Researcher: The target is the conjugal transfer protein TraH from Phyllobacteriaceae: MIDAELVQQCANPRLAVEIVQQFVETIGVNDHLAVTVSQGDRTILVPRPTTVDEAVRVTREWIGKANVRVGLTQYPAGLGVTDPEQIDQNLFATCHNLRVGTELFGKVYRIGTKWYGNPRPEAFDDAIWAYGTGWFEGEQVFYAADPTDVEVAIPDRADRKDGAELGASASALATEDLPDEPVAAEDPNSAGIRIDLSRINAQQVSGDRLMLNSGSGPR

The starting minibinder has 67 residues: QEEEEERRKERRKLRRKLLKLFLKLLKEFMKELKEALGDDSEDVIEDLEYIRIILMSDFFVPMKKFQ

Here is the predicted structure of the unmutated complex.
């Protein structure tokens, strides 16, 4: 969970610390250099940036050609940008990225809350969906008007203990024809996956540790 | 009017359930992947974060069609 002191110093002051913490935990990433590129219906795999200069260069390359999300909050870097040179190192600075990301999420959360007509905890999940997709109820949410007078709720935390509710949903999806059988279709080897993952991890067939590290190059 | 509003409420409810299911499965997958790698080094943690952001992108990018 992101440090509350960092949130107080850097995030949108209109959002309660709890809201920012849940936003970052849900959609954020612990990599201030992270760049995600998507075009149409697909993610484009780009080499993970290991320096701020590399992150800026990759972002500038794709701005105008694709959707680019950057830094801690996966902020939409193309928002309000008419020239790739407007992209600079500040977008990757943790404090600044947190500020602009939570300012944008605050707007998205207000738009979602306005839909309900009053502060509702459910609007948080709607806002997460809208921030992640860029769309709310058929409109491009980042370009919509900001209902600055709307108050937002602090989201519920009870969802953390409701594995029984999700379990009931999963049970409803499972076919009754296979209660005694290994669930090969829905669980091709999930119990065996843990066992198989131990053997796979030792061999690393597709995920050689060196291959994964070459993409991440910590610096 | 109220029938259309009820349809919108049901669609939002479905989207919230889908999001929560995805996030739960992602969290469980990332935990299992970390255990399988058996290492808390910065390299492994960074690789795990990279995998996570790709999976998040792969969830949200196609989902914009459901708005």
């Amino acid at each position: 969970m992101i440090d509350a002191e960092l949130v107080q110093q850097c995030a949108n002051p209109r959002l309660a610390v709890e809201i920012v913490q849940q936003f970052v935990e849900t959609i954020g990433v612990n990599d201030h250099l992270a760049v995600t590129v998507s075009q149409g219906d697909r993610t484009i795999l780009v080499p993970r940036p290991t320096t701020v200069d590399e992150a800026v260069r990759v972002t500038r390359e794709w701005i105008g050609k694709a959707n680019v999300r950057v830094g801690l909050t996966q902020y939409p870097a193309g928002l309000g940008v008419t020239d790739p040179e407007q992209i600079d190192q500040n977008l990757f600075a943790t404090c600044h990225n947190l500020r602009v990301g939570t300012e944008l999420f605050g707007k998205v959360y207000r738009i979602g809350t306005k839909w309900y007509g009053n502060p509702r905890p459910e609007a948080f999940d709607d806002a997460i969906w809208a921030y992640g997709t860029g769309w709310f109820e058929g409109e491009q949410v980042f370009y919509a008007a900001d209902p600055t007078d709307v108050e937002v709720a602090i989201p519920d935390r009870a969802d953390r203990k409701d594995g029984a509710e999700l379990g009931a949903s999963a049970s409803a999806l499972a076919t009754e024809d296979l209660p005694d059988e290994p669930v090969a279709a829905e669980d091709p080897n999930s119990a065996g996956i843990r066992i198989d993952l131990s053997r796979i991890n030792a061999q690393q067939v597709s995920g050689d540790r060196l291959m994964l590290n070459s993409g991440s190059g910590p610096r | 009017q109220e029938e259309e509003e009820e349809r919108r409420k049901e669609r939002r409810k479905l989207r919230r359930k889908l999001l929560k299911l995805f996030l739960k499965l992602l969290k469980e997958f990332m935990k299992e992947l970390k255990e399988a790698l058996g290492d808390d080094s910065e390299d492994v943690i960074e690789d795990l974060e990279y995998i996570r952001i790709i999976l998040m992108s792969d969830f949200f990018v196609p989902m914009k069609k459901f708005q």

Where does it sit?

Modeller: Its first helix lies against target Asp125 and Trp129. Its second also reaches Trp129, along with target Ile27 and the stretch from Gly40 to Arg48. All structures and outcomes here are computed, not measured.

Researcher: Binder Arg12 grazes target Trp115, Arg15 pairs with target Glu137, and both Arg15 and Met63 rest on target Trp129. Does Arg12→Leu + Arg15→Asn + Met63→Glu weaken binding?

Modeller: Yes, it is predicted to be far weaker, with no reliable pose. Losing a salt bridge and putting an acid beside the tryptophan could both contribute.

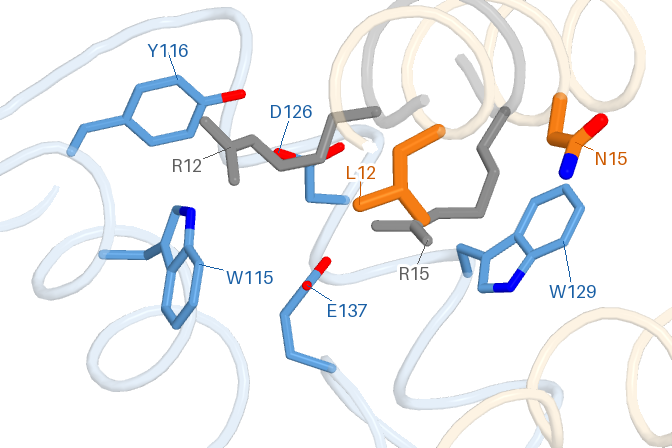
Arg12→Leu and Arg15→Asn overlaid on the parent's pose, with old side chains gray, new ones orange, and target residues, including Trp115, Trp129 and Glu137, blue. Dashes in these pictures mark polar contacts in a single prediction; a bond that most other predictions lack is treated as absent in the text.

Researcher: Binder Leu18 and Leu19 touch target Trp129, while Lys64 contacts target Gly40 and Trp135. Is Leu18→Ala + Leu19→Glu + Lys64→Leu an upgrade?

Modeller: No, a steep predicted downgrade, without a dependable placement. Among other possibilities, Glu19 may be repelled by nearby target Asp125.

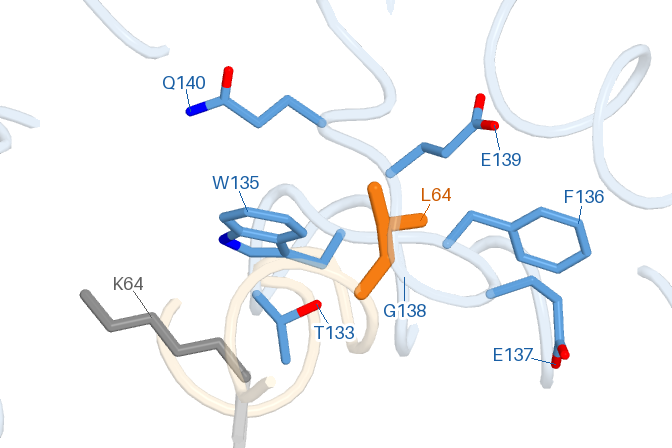
Lys64→Leu on the parent's pose, near target Thr133 and Trp135.

Researcher: Binder Glu46 pairs with target Arg48, Gln67 rests on target Trp135, and Arg12 is peripheral. Arg12→Lys + Glu46→Leu + Gln67→Ala: gain, loss, or wash?

Modeller: A large predicted loss. No convincing complex emerges, perhaps because leucine cannot keep the salt bridge and alanine offers little packing surface.

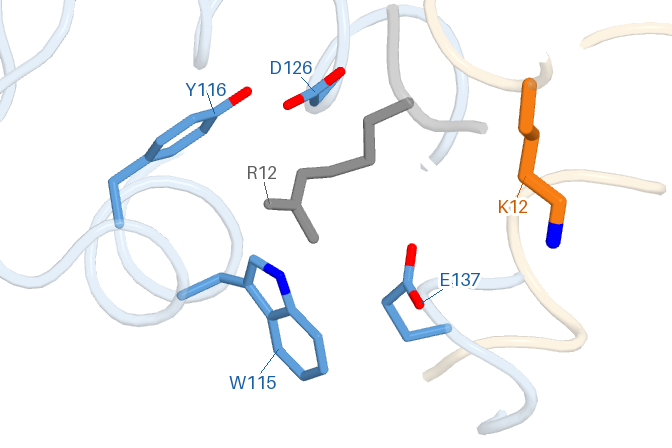
Arg12→Lys on the parent's pose, near target Trp115 and Glu137.

Researcher: Binder Leu19 touches target Asp125, Ile128 and Trp129; Phe60 fits against target Ile27, Gly132 and Thr133; Glu32 has no steady partner. Does Leu19→Met + Glu32→Asp + Phe60→Asn weaken binding?

Modeller: Yes, greatly, in the prediction, and the pose is uncertain. Small, polar asparagine probably replaces the phenyl ring poorly, though its effect isn't isolated.

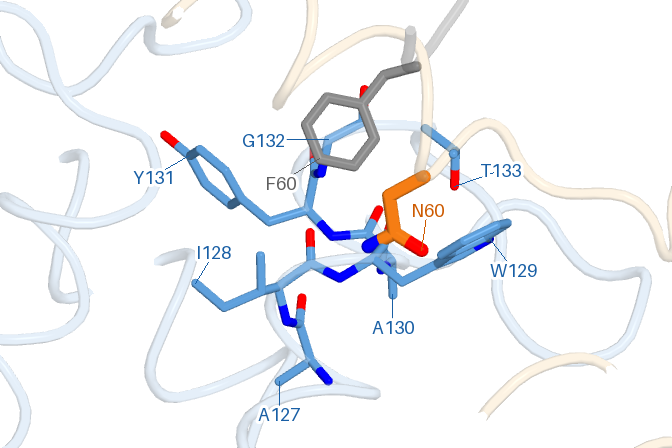
Phe60→Asn on the parent's pose, near target Gly132 and Thr133.

Researcher: Binder Arg15 and Lys20 pair with target Glu137 and Asp125 respectively, and Leu18 meets target Trp129. Is Arg15→Lys + Leu18→Met + Lys20→Arg an upgrade?

Modeller: No, a major computed downgrade, with no trustworthy pose. The charges are preserved, so side-chain shape and reach may matter.

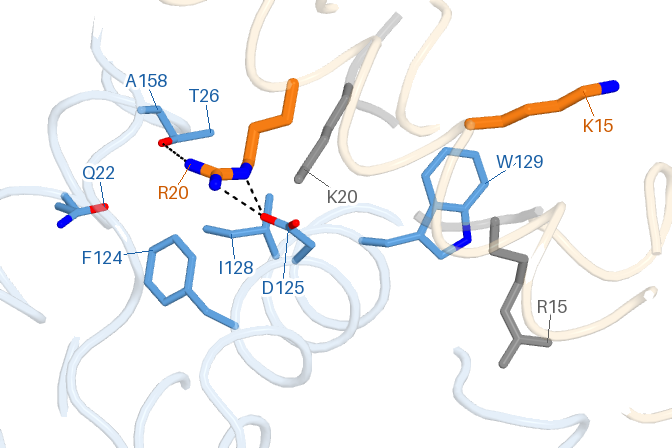
Lys20→Arg and Arg15→Lys, with target Asp125 and Trp129.

Researcher: Binder Asp47 forms a salt bridge with target Arg48, and Phe59 leans on target Trp129. Quick check on Asp47→Phe + Phe59→Tyr: gain, loss, or wash?

Modeller: A heavy predicted loss, leaving the placement unresolved. The missing charge or the added hydroxyl beside the tryptophan could be responsible.

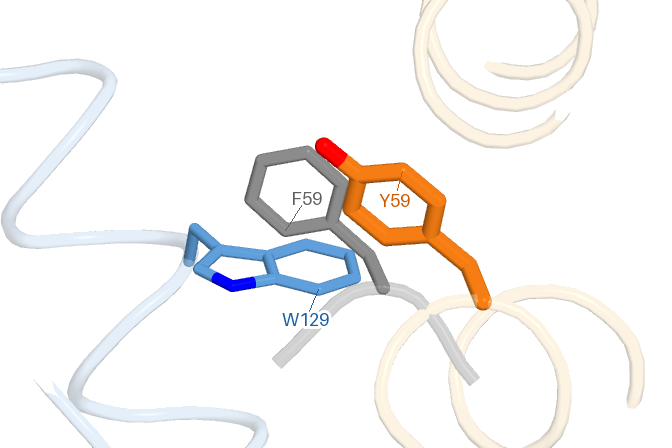
Phe59→Tyr beside target Trp129.

Researcher: Binder Leu25 has no lasting contact, while Gln67 touches target Trp135. Does Leu25→Lys + Gln67→Asp make a weaker binder?

Modeller: Yes, much weaker, as modelled. The pose shifts, neither new residue holds a contact, and binder Lys65 stops packing against target Asp41. Losing the Trp135 contact is a plausible cause.

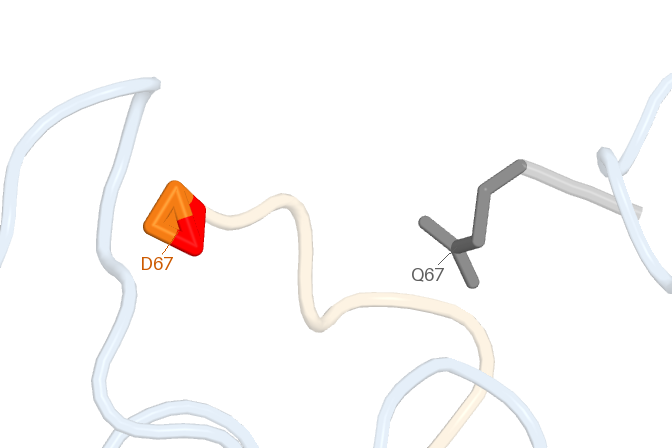
Gln67→Asp, with the parent overlaid on the new pose and no target residue near enough to draw.

Researcher: Binder Ala36 lacks a steady partner, and Phe60 occupies the patch by target Ile27. Is Ala36→Trp + Phe60→Leu an upgrade?

Modeller: No, a large predicted downgrade, with no reliable pose. That patch may need an aromatic ring, although the bulky new tryptophan could also interfere.

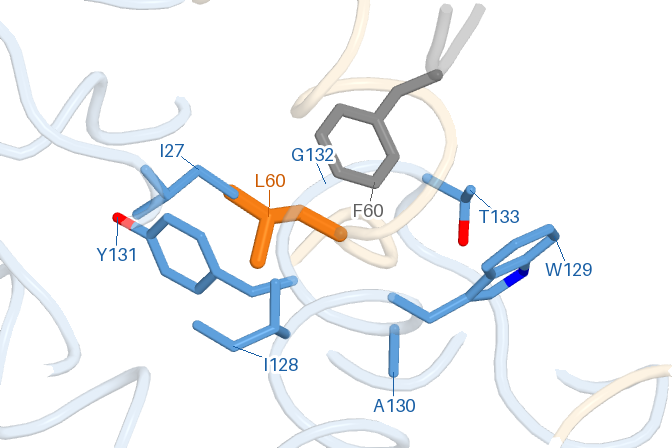
Phe60→Leu on the parent's pose, near target Ile27, Gly132 and Thr133.

Researcher: Binder Leu19 sits against target Ile128 and Trp129, while Leu37 brushes target Asn201. Leu19→Val + Leu37→Met: gain, loss, or wash?

Modeller: A large computed loss, and the docking is uncertain. Valine is shorter and less suited to helices, which may spoil the packing.

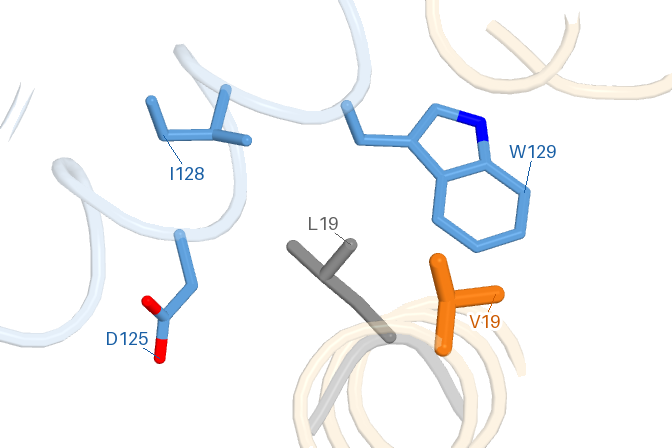
Leu19→Val on the parent's pose, with target Asp125, Ile128 and Trp129.

Researcher: Binder Leu23 rests on target Thr26, and Leu37 skims target Asn201. Does Leu23→Gly + Leu37→Tyr weaken binding?

Modeller: Yes, far weaker binding is expected, with no clear placement. Glycine removes a packing side chain and may loosen the helix; the tyrosine's share is unknown.

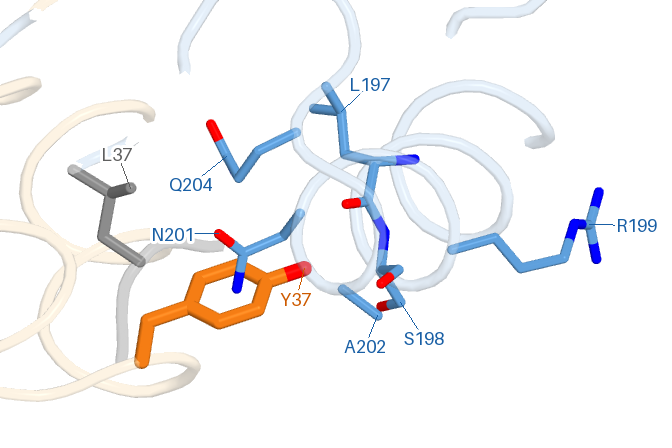
Leu37→Tyr on the parent's pose, near target Asn201.

Researcher: Binder Arg8 just reaches target Trp115, Pro62 grazes target Asp41, and Leu25 has no steady contact. Is Arg8→Lys + Leu25→Lys + Pro62→Lys an upgrade?

Modeller: Yes, a predicted upgrade, and this variant replaces the starting design as the parent. Lys8 packs against target Trp115, Lys62 hydrogen-bonds to the backbone of target Asp41, and Lys25 stays unengaged. In the shifted pose, binder Ile53 and Ile54 gain packing on target Thr36 and Thr43, while binder Glu49 loses its hydrogen bond to target Asn30. Removing proline may also relax the second helix, but no mutation earns sole credit.

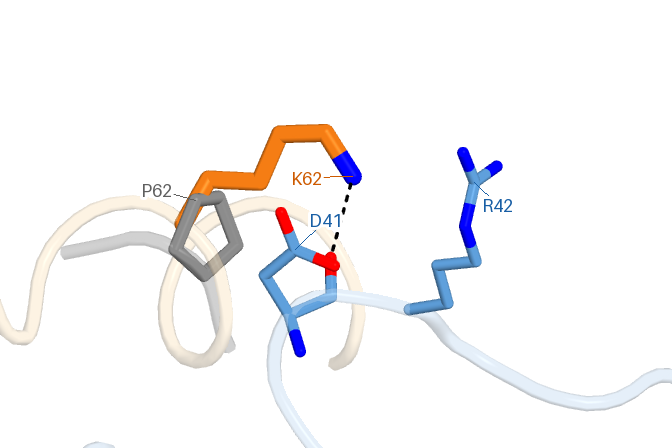
Pro62→Lys with target Asp41 and Arg42.

Researcher: Binder Leu19 touches target Asp125, Ile128 and Trp129; Ile54 touches target Thr43 and Leu45; loop residue Asp40 has no regular partner. Leu19→Pro + Asp40→Asn + Ile54→Val: gain, loss, or wash?

Modeller: A predicted loss. The binder shifts, with Pro19 keeping only target Trp129, Val54 only target Leu45, and Asn40 still free. Smaller side chains probably thin the packing, and proline may distort the helix.

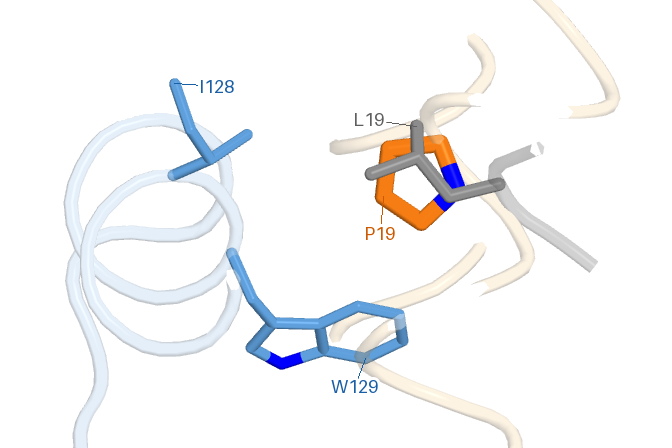
Leu19→Pro near target Ile128 and Trp129, with the parent overlaid on the new pose.

Researcher: Binder Glu5 makes no steady contact, and Glu49 lies against target Val29. Does Glu5→Lys + Glu49→Asp make a weaker binder?

Modeller: No, a stronger one by prediction, and it becomes the parent. Asp49 keeps the Val29 contact. As the pose adjusts, binder Lys5 and Lys9 settle on target Trp115, and Arg52 gains hydrogen bonds to the target backbone at Glu25 and Thr26, though binder Phe66 leaves target Trp129. Lysine's long, positively tipped chain may suit the aromatic face, but the shorter acid could also help.

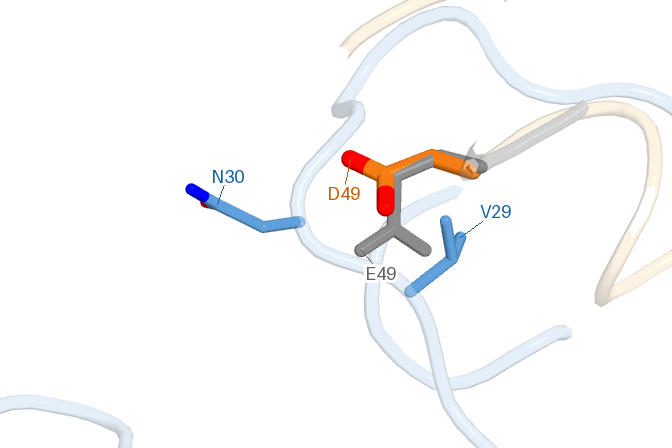
Glu49→Asp near target Val29 and Asn30, with the previous parent overlaid on the new pose.

Researcher: Binder Arg12 now packs against target Trp115 and Phe136 and pairs with Glu137. Binder Met63 touches target Trp129. Is Arg12→Thr + Met63→Tyr an upgrade?

Modeller: No, a modelled downgrade. Thr12 still touches target Trp115 but trades the salt bridge for a hydrogen bond, and Tyr63 keeps target Trp129. Binder Arg11 picks up target Glu137, yet the shift pulls binder Lys5 and Lys9 off Trp115. Arginine's reach may help anchor this end.

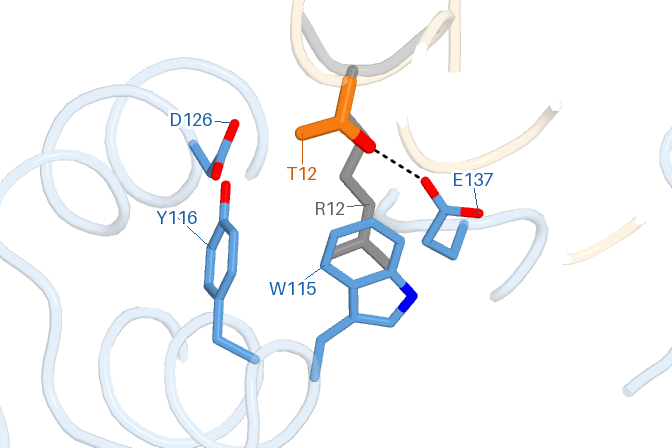
Arg12→Thr near target Trp115 and Glu137, with the parent overlaid on the new pose.

Researcher: Binder Arg52 hydrogen-bonds to the target backbone at Glu25, Thr26 and Gly28; Val61 touches target Asp41 and Arg42; Gln67 meets target Trp135. Arg52→Gln + Val61→His + Gln67→Tyr: gain, loss, or wash?

Modeller: A large predicted loss. The pose moves and His61 hydrogen-bonds to target Ser38, but Gln52 holds nothing steadily and Tyr67 merely brushes target Trp129. Losing the backbone bonds and the Trp135 contact probably outweighs what histidine adds.

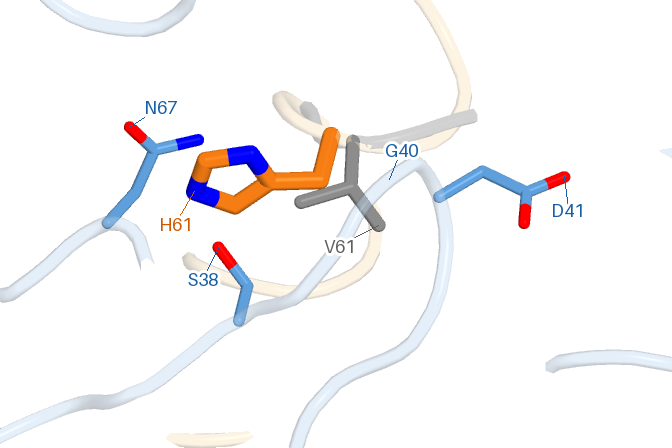
Val61→His near target Ser38, Asp41 and Asn67, with the parent overlaid on the new pose.

Researcher: Which design is best overall?

Modeller: The predictions favor the one carrying Glu5→Lys + Arg8→Lys + Leu25→Lys + Glu49→Asp + Pro62→Lys: QEEEKERKKERRKLRRKLLKLFLKKLKEFMKELKEALGDDSEDVIEDLDYIRIILMSDFFVKMKKFQ

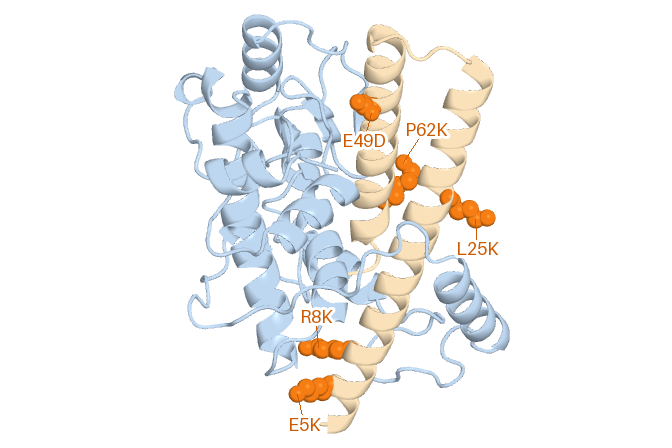
The whole final complex, with the target pale blue, the binder pale orange, and side chains changed from the start as orange spheres.

Researcher: What does this target want from a binder?

Modeller: On the first helix, the predictions favor long, positive side chains: lysines at 5, 8 and 9 against target Trp115, Arg12 and Arg15 for target Glu137, and Arg16 and Lys20 for target Asp126 and Asp125. They favor a hydrophobic centre, with binder Leu19, Phe59 and Met63 around target Trp129, Phe60 on target Ile27, and Ile54 on target Leu45. The preferred polar contacts are binder Arg52 and Lys62 reaching the target backbone, acids at 46 and 47 facing target Arg48, and Gln67 on target Trp135.

They disfavor variants that replace binder Leu19, Phe60 or Gln67, shorten the interface arginines, or remove the acids facing target Arg48. Even conservative swaps can fare badly, though every mutation comes with others, so each position's preference remains an inference.